The target was the cobalamin biosynthesis protein CobE from Pseudomonas: MPDPVIIAGLGCRRGCTAAELHELLEKTLEQFALPLSALDGLASSTRKRGEAGLLQLAAGLGLPLDFYTAEQLMPYESQLSEGSEFVRELTGAASVAEASALAGAVERTGRSASLLCRKRRSTAATLAIARA

The starting binder was a nanobody of 120 residues: DVQLVESGGGLVQPGGSLRLSCAASGDTFSILLMGWYRQAPGKQRELVATIASTGDTNYADSVKGRFTISRDNAKNTVYLQMNSLRPEDTAVYYCNAISQGPGRRVYEYWGQGTLVTVSS

The two are predicted to dock like this:
Amino acid sequence: MPDPVIIAGLGCRRGCTAAELHELLEKTLEQFALPLSALDGLASSTRKRGEAGLLQLAAGLGLPLDFYTAEQLMPYESQLSEGSEFVRELTGAASVAEASALAGAVERTGRSASLLCRKRRSTAATLAIARA
Amino acid sequence: DVQLVESGGGLVQPGGSLRLSCAASGDTFSILLMGWYRQAPGKQRELVATIASTGDTNYADSVKGRFTISRDNAKNTVYLQMNSLRPEDTAVYYCNAISQGPGRRVYEYWGQGTLVTVSS
């Protein structure tokens, strides 16, 4: 069987720094006992194309970075909201981090993907990890 | 590949102004972010300002309100307008670009640097 493809999906507020994104990523990978070398790429929404911190993170890690439109993310956002908990209903929309991680993993493999790590947060950033 | 050429550095008195330019050539369509860094003698290189292909800008706190980054897309050139210059702005200023190349990989490029000296 081929090795799994592992994608980190990222969301952020305007002006989020590369350092904050990197710290969130490192802490999350450590919690799940995954080395940084396990990542095959980064993903986010096209609305985040202008975020210098995200671009700087990708360059510093030497990883591919892919952006997905709202239309491309919508099927995954719908999937994530199915079977939602009471907390999901109170908080509203599905996470860009989760949807982009799933989209990236599916695009790279052509196989269905699942979340290894549900959304994690820092002050200005969100992160999720998907595998396919 | 991307090549970056800086110009516009020089000597200026405190309170003066300079405009730095960075012309990009090569695979400029792939550029996602351009920016300016600076390095004073004996110090680490630090970020000054960035401008993304979307037009979004960011500034270091030390230069906010005094420096303005801008881009002329037709000329693939990024400018740094530096006003109200202070002796502590003395540094070599480097142009930086981040681009996306084959395999969706992200690459970083640097210019050679241009010296700005702010002194009486």
């Amino acid at each position: 069987m081929p090795d799994p493809v592992i994608i980190a999906g990222l969301g952020c507020r305007r002006g989020c720094t590369a350092a904050e994104l990197h710290e969130l990523l490192e802490k999350t990978l450590e919690q799940f006992a995954l080395p940084l070398s396990a990542l095959d790429g980064l993903a986010s929404s096209t609305r985040k194309r202008g975020e210098a911190g995200l671009l700087q993170l990708a360059a510093g890690l030497g990883l591919p970075l892919d952006f997905y439109t709202a239309e491309q993310l919508m099927p995954y956002e719908s999937q994530l909201s199915e079977g939602s908990e009471f907390v999901r209903e109170l908080t509203g929309a599905a996470s860009v981090a989760e949807a982009s991680a799933l989209a990236g993993a599916v695009e790279r493999t052509g196989r269905s993907a699942s979340l290894l790590c549900r959304k994690r947060r820092s002050t200005a950033a969100t992160l999720a990890i998907a595998r396919a | 590949d991307v090549q970056l050429v800086e110009s516009g550095g020089g000597l200026v008195q405190p309170g003066g102004s300079l405009r730095l330019s960075c012309a990009a050539s090569g695979d400029t369509f792939s550029i996602l972010l351009m920016g300016w860094y600076r390095q004073a003698p004996g110090k680490q290189r630090e970020l000054v300002a960035t401008i993304a292909s979307t037009g979004d800008t960011n500034y270091a706190d030390s230069v906010k309100g005094r420096f303005t980054i801008s881009r002329d897309n037709a000329k693939n050139t990024v400018y740094l307008q530096m006003n109200s210059l202070r002796p502590e702005d003395t540094a070599v200023y480097y142009c930086n670009a981040i681009s996306q190349g084959p395999g969706r990989r992200v690459y970083e490029y640097w210019g050679q640097g241009t010296l700005v000296t702010v002194s009486s």

Residues are numbered sequentially along each chain, without an antibody numbering scheme. The site centred on a CobE helix bearing Ala52, Leu55, Gln56, Ala58 and Ala59, followed by a loop from Gly62 to Pro64 and a strand from Leu65 to Phe67. The nanobody covered the helix with Leu32 and Leu33 of CDR1 and Ile98 and Val106 of CDR3, while CDR2 rested near the target's Gly50. Three more CDR3 residues, Gln100, Arg104 and Arg105, hydrogen-bonded to the backbone of the target's strand and loop. All structures and changes in binding described here were computed, and none was measured.

The first trial put tryptophan in place of Leu33 in CDR1, and the complex showed severely impaired predicted binding. The leucine had nestled against Ala52, Leu55 and Gln56 of the target helix, whereas the variant could not be placed on CobE with confidence. An indole ring was probably too large for that space.

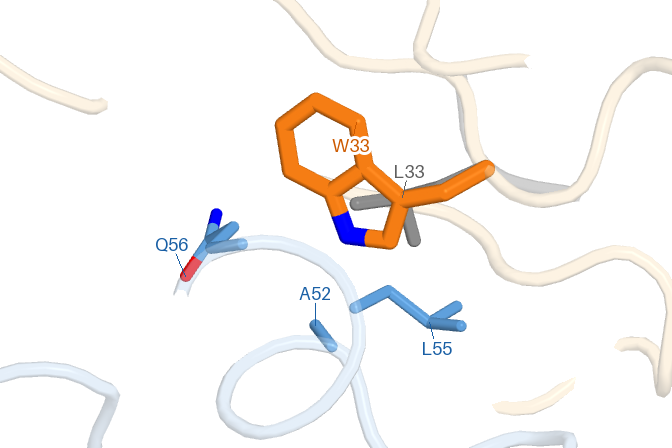
Tryptophan (orange) in place of Leu33 (gray), with the variant laid onto the earlier pose and target Ala52, Leu55 and Gln56 in blue. Dashes in these pictures mark polar contacts in a single prediction; the text counts only contacts that most of the models share.

Taken alone, tyrosine in place of Val106 in CDR3 was predicted to bind less tightly than the incumbent, the best design so far. The ring kept valine's contacts with target Ala58 and Ala59, reached Leu55 and Leu65, and the tyrosine hydrogen-bonded to the Leu65 backbone. However, the binder's Gln100 lost its own bond to that backbone, so the added contacts may have come at the price of a more useful one.

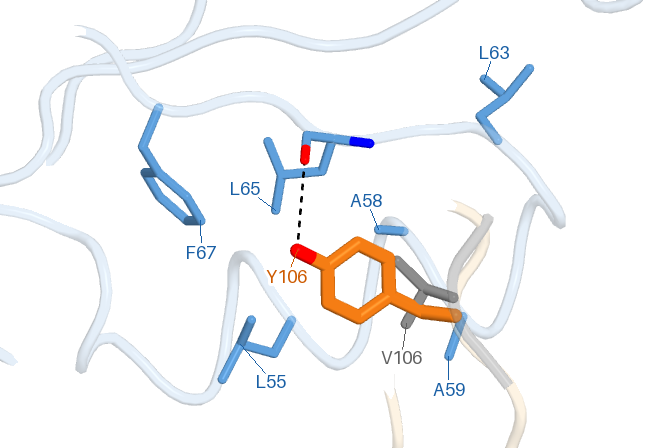
Tyrosine in place of Val106, with target Leu55, Ala58, Ala59, Leu63, Leu65 and Phe67.

With leucine in place of Gln100 in CDR3, the complex was expected to form far less readily. Glutamine had made a hydrogen bond to the backbone of target Leu65, something a hydrocarbon side chain cannot do. No reliable pose emerged for the variant, which suggested that this bond helped to locate CDR3 on the strand.

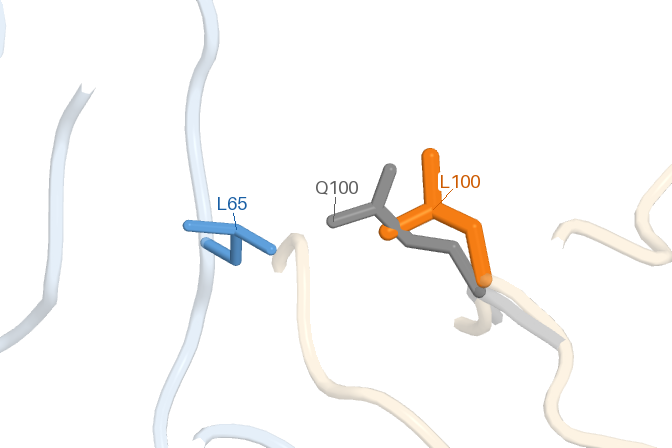
Leucine in place of Gln100, laid onto the earlier pose beside target Leu65.

Lysine in place of the binder's Arg105 came out behind the incumbent in the prediction. It preserved the positive charge and the hydrogen bond to the backbone of target Gly62, but no longer lay against Pro64, a contact that the binder's Arg104 picked up. The broad, flat end of arginine may have covered this loop better than a slender lysine could.

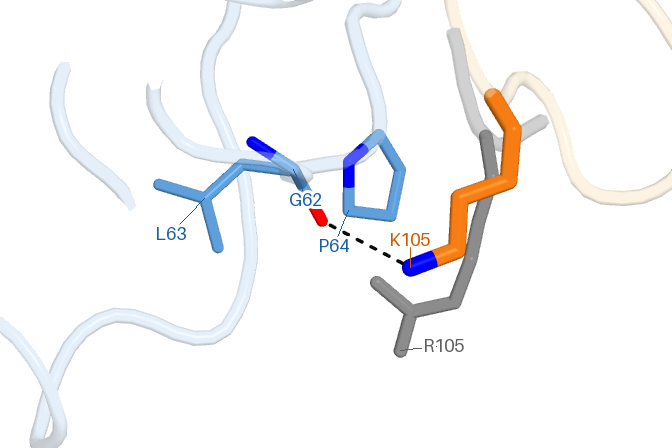
Lysine in place of Arg105, with target Gly62, Leu63 and Pro64.

Following the substitution of valine in place of the binder's Gln100, modelled binding was greatly impaired. As with leucine, the side chain could not bond to the backbone of target Leu65, and the binding mode became uncertain. Two differently shaped aliphatic residues had now fared alike, pointing to loss of the amide as the likely common cause.

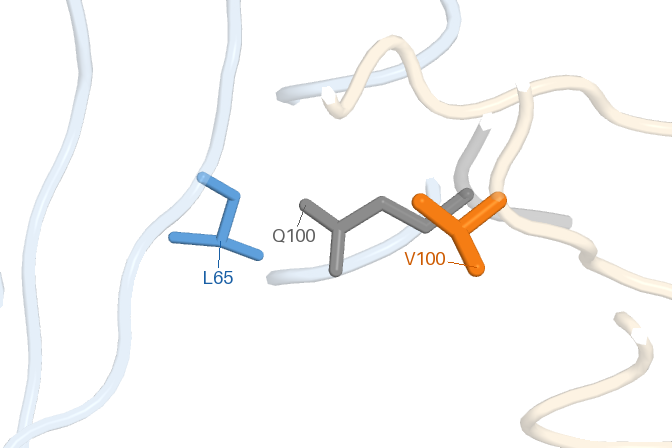
Valine in place of Gln100, with target Leu65.

The variant with isoleucine in place of Thr50 in CDR2 was predicted to bind much less tightly than the incumbent. Threonine had only grazed target Ala52 and Gln56, yet its replacement left no trustworthy pose. Such light contacts did not explain so large an effect, although the position may have needed a small or polar residue.

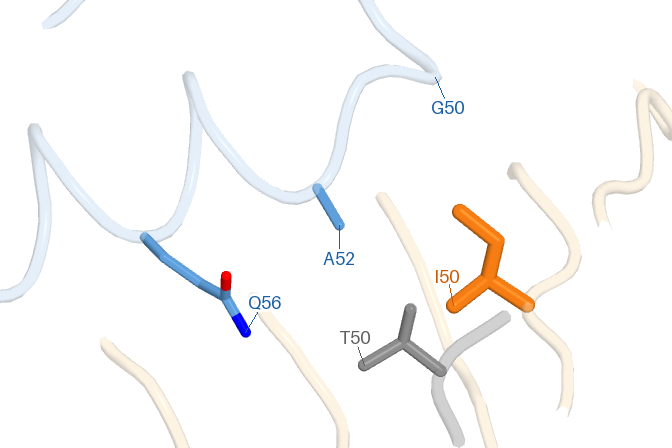
Isoleucine in place of Thr50, with target Gly50, Ala52 and Gln56.

When the binder took aspartate in place of Asn58 in CDR2, the complex was computed to form much less readily. Asparagine had sat at the margin, just brushing target Gly15 and Ala52, and the variant had no well-defined position on CobE. Since the two side chains are nearly the same shape, the new charge or the lost hydrogen-bond donor was the likelier cause.

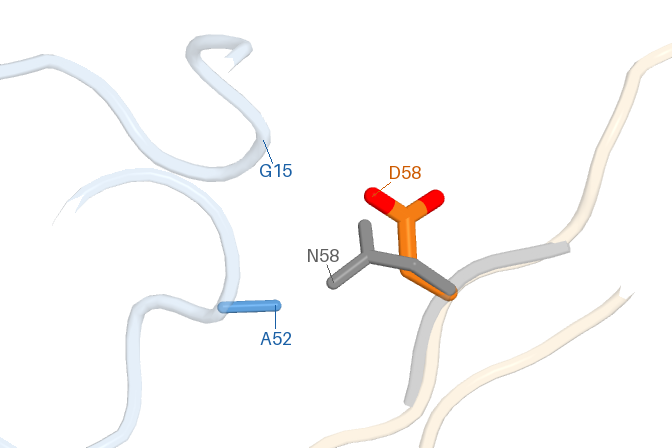
Aspartate in place of Asn58, with target Gly15 and Ala52.

Alanine in place of Ser99 in CDR3 came out ahead of the incumbent in predicted binding. Neither residue made a persistent contact with CobE, but the neighbouring binder residue, Ile98, now packed against target Leu55. The benefit was presumably indirect, through the way the base of CDR3 was set. This variant became the incumbent.

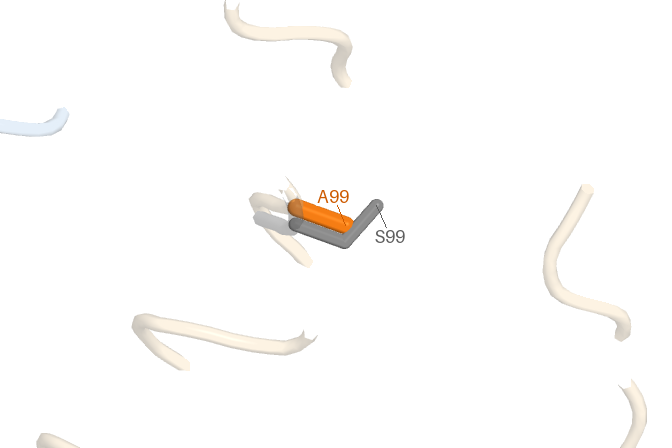
Alanine in place of Ser99, with no target residue near enough to draw.

With isoleucine in place of Leu32 in CDR1, the complex showed improved predicted binding, and the substitution was kept alongside Ala99. Both isomers touched target Leu55. Elsewhere, the binder's Val106 gained a contact with Leu55, while its Ile98 lost one with target Gln56. Moving the branch point may have let the hydrophobic residues settle more closely around Leu55.

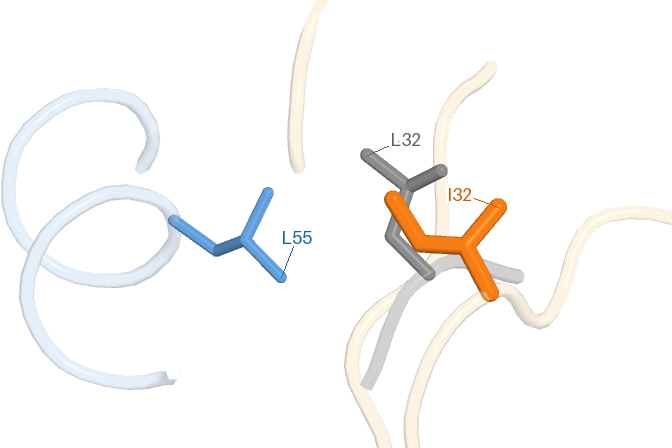
Isoleucine in place of Leu32, with target Leu55.

Aspartate in place of the binder's Asn58 was tried again on this new background, and was predicted to bind far less tightly than the incumbent. By now the asparagine lay against target Arg14, and aspartate kept that contact and added a salt bridge. The contacts therefore did not account for the result. A carboxylate is costly to strip of water, which could explain both trials at this position if the ion pair failed to repay that cost.

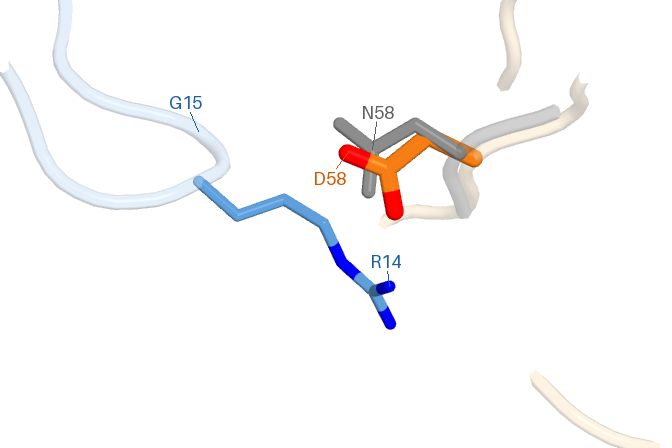
Aspartate in place of Asn58, with target Arg14 and Gly15.

Given proline in place of Gly103 in CDR3, the binder was expected to form its complex less readily. Either residue made only glancing contact with target Pro64, so the interface offered no explanation. Proline restricts the backbone, and the loop may have needed a conformation that came more easily to glycine.

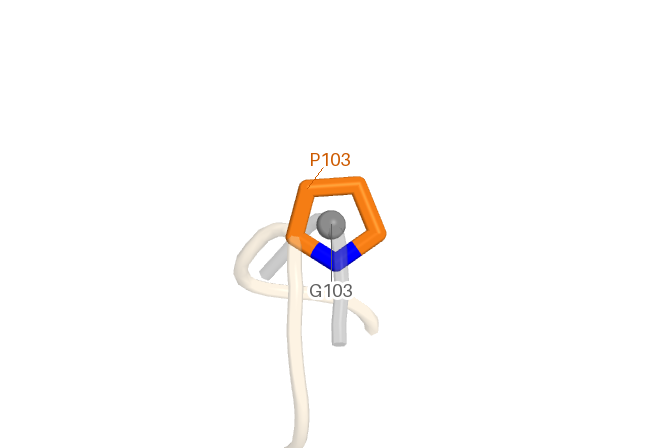
Proline in place of Gly103, with no target residue close enough to show.

Phenylalanine in place of Glu108 in CDR3 finished far behind the incumbent in the calculation. Glutamate had both packed against target Gln56 and hydrogen-bonded to it. The ring instead lay on target Ala58 and Ala59, and the whole binder shifted. Its Thr50 gained packing and a hydrogen bond with Gln56, and its Gln100 bonded to target Arg49. But framework Tyr37 lost its bond to Gln56, and both Gln100 and Arg104 let go of the target's Leu65 backbone. The new contacts were apparently a poor exchange for that network.

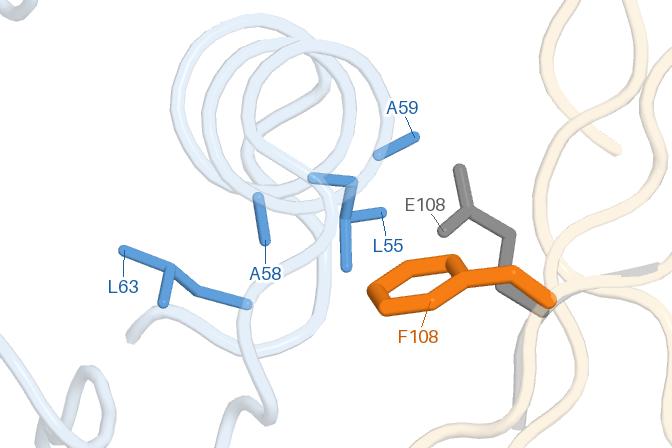
Phenylalanine in place of Glu108, with the old binder laid onto the new pose and target Leu55, Ala58, Ala59 and Leu63 drawn.

After phenylalanine was put in place of Arg105 in CDR3, the complex showed improved computed binding. Arginine's hydrogen bond to the backbone of target Gly62 gave way to packing across Gly62, Leu63 and Pro64. This uncharged stretch of loop seemed to reward a broad nonpolar surface more than a single polar bond. Phe105 joined Ile32 and Ala99 in the incumbent.

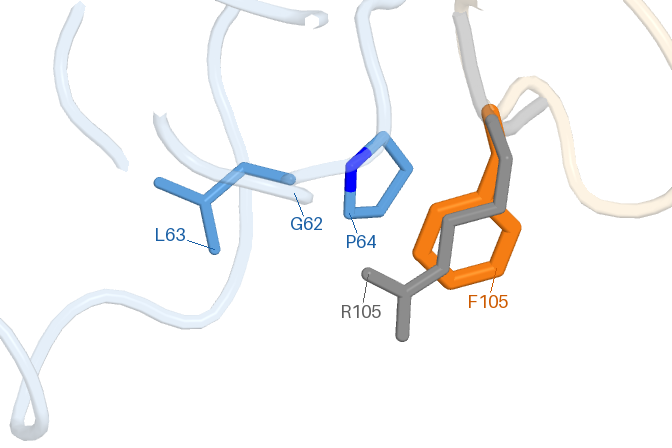
Phenylalanine in place of Arg105, with target Gly62, Leu63 and Pro64.

On its own, leucine in place of Thr57 in CDR2 was predicted to bind about as tightly as the incumbent. This residue bonded to target Arg14 through its backbone, so the bond survived the change of side chain. The binder's adjacent Asn58 lost its hydrogen bond to Arg14, with no evident net cost. Threonine was retained.

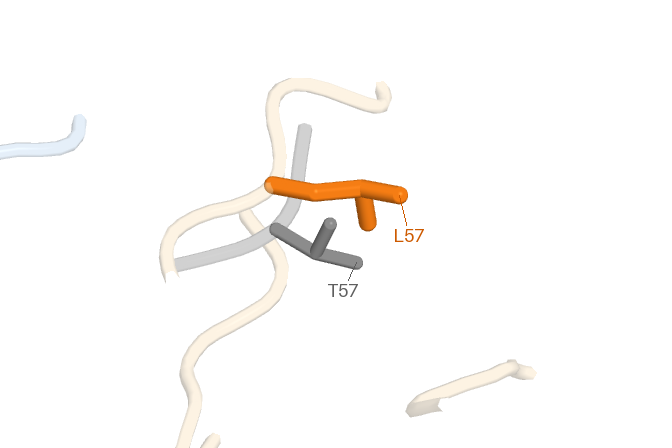
Leucine in place of Thr57, with no target residue within drawing distance.

With threonine in place of the binder's Val106, the modelled complex was expected to form less readily. Valine by this stage touched target Leu55, Ala58, Ala59 and Leu65, and threonine kept the helix contacts but lost Leu65. The two are similar in shape, so the likely problem was a hydroxyl where the nonpolar patch preferred a methyl group.

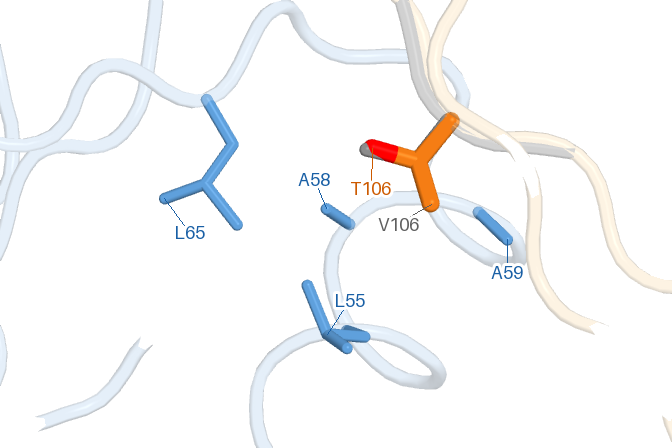
Threonine in place of Val106, with target Leu55, Ala58, Ala59 and Leu65.

Valine in place of the binder's Phe105 fell behind the incumbent in predicted binding. Where the ring had spanned target Gly62, Leu63 and Pro64, valine scarcely reached Pro64. Hydrophobicity alone appeared insufficient without the length to extend over the loop.

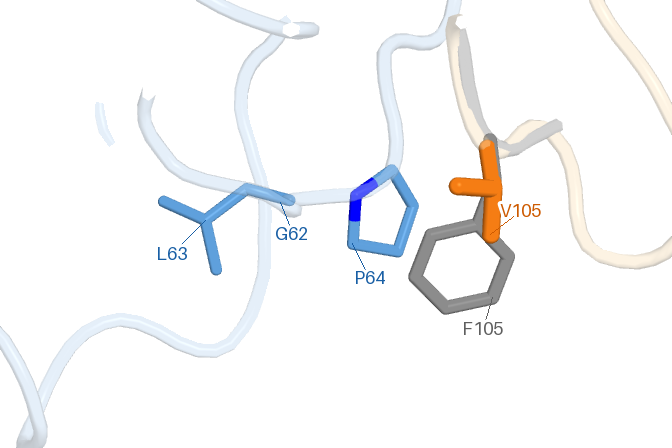
Valine in place of Phe105, with target Gly62, Leu63 and Pro64.

Following the substitution of methionine in place of the binder's Phe105, predicted binding was essentially unchanged. Methionine covered the same target residues, Gly62, Leu63 and Pro64. Read together with valine, this suggested that nonpolar reach mattered more than aromaticity. The incumbent kept its phenylalanine.

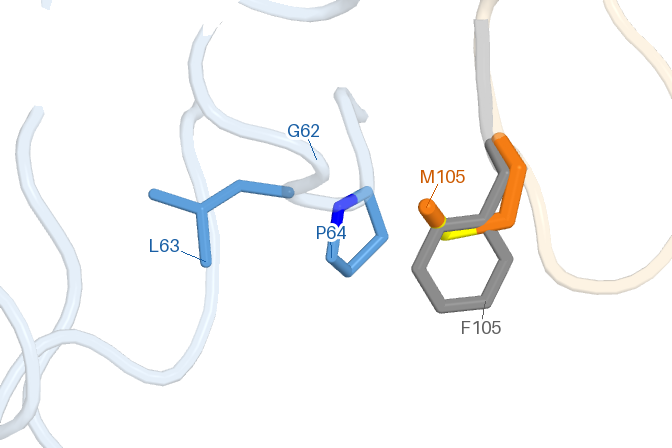
Methionine in place of Phe105, with target Gly62, Leu63 and Pro64.

The variant with leucine in place of the binder's Val106 was computed to bind less tightly than the incumbent. Leucine held on to target Leu55, Ala59 and Leu65 but lost Ala58. The binder's Ile98 regained contact with target Gln56, while its Gln100 lost the hydrogen bond to the Leu65 backbone. Tyrosine at this position had cost the same bond, so extra bulk here probably disturbed the fit of CDR3 against the strand.

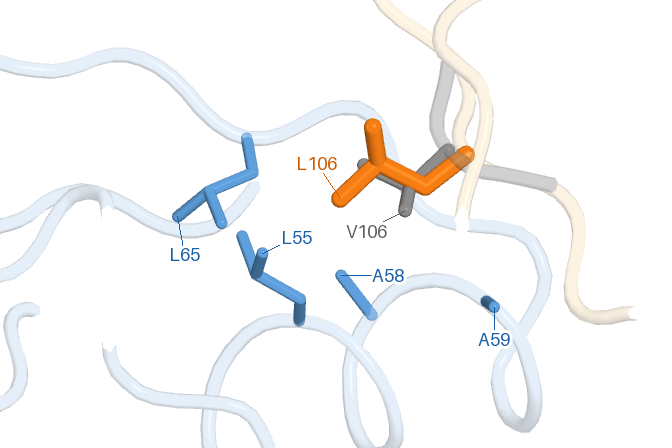
Leucine in place of Val106, with target Leu55, Ala58, Ala59 and Leu65.

The best design overall carried isoleucine in place of Leu32, alanine in place of Ser99 and phenylalanine in place of Arg105. Its interface was modelled with confidence, and its predicted binding was far better than that of the starting nanobody.

Its sequence was: DVQLVESGGGLVQPGGSLRLSCAASGDTFSIILMGWYRQAPGKQRELVATIASTGDTNYADSVKGRFTISRDNAKNTVYLQMNSLRPEDTAVYYCNAIAQGPGRFVYEYWGQGTLVTVSS

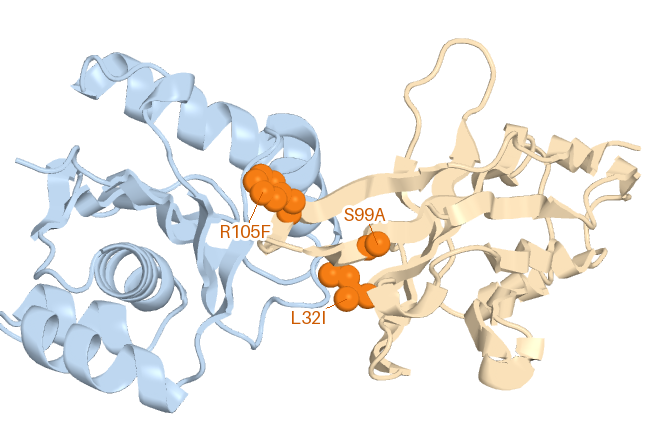
The whole final complex, with CobE in pale blue, the binder in pale orange and the side chains that differ from the start as orange spheres.

Taken together, the predictions favoured a binder that covered the CobE helix with closely fitting aliphatic side chains. Binder Ile32, Leu33, Ile98 and Val106 all converged on target Leu55, apparently helped by alanine at binder position 99. Valine suited position 106 better than larger or more polar residues, and tryptophan was poorly tolerated at 33. Over the target loop from Gly62 to Pro64, binder position 105 did best with a long nonpolar side chain, either phenylalanine or methionine, and less well with a short or charged one.

Around that core, the predictions favoured keeping the polar contacts. The binder's Gln100 and the backbone of its Arg104 held the backbone of target Leu65, with Arg104 also forming a salt bridge to target Asp66. Binder Tyr37 and Glu108 bonded to target Gln56, while the Thr57 backbone and a neutral Asn58 met target Arg14. The binder substitutions to avoid, on this computed evidence, were hydrophobic replacements for Thr50, Gln100 or Glu108, proline at 103, and aspartate at 58, even where it offered a salt bridge.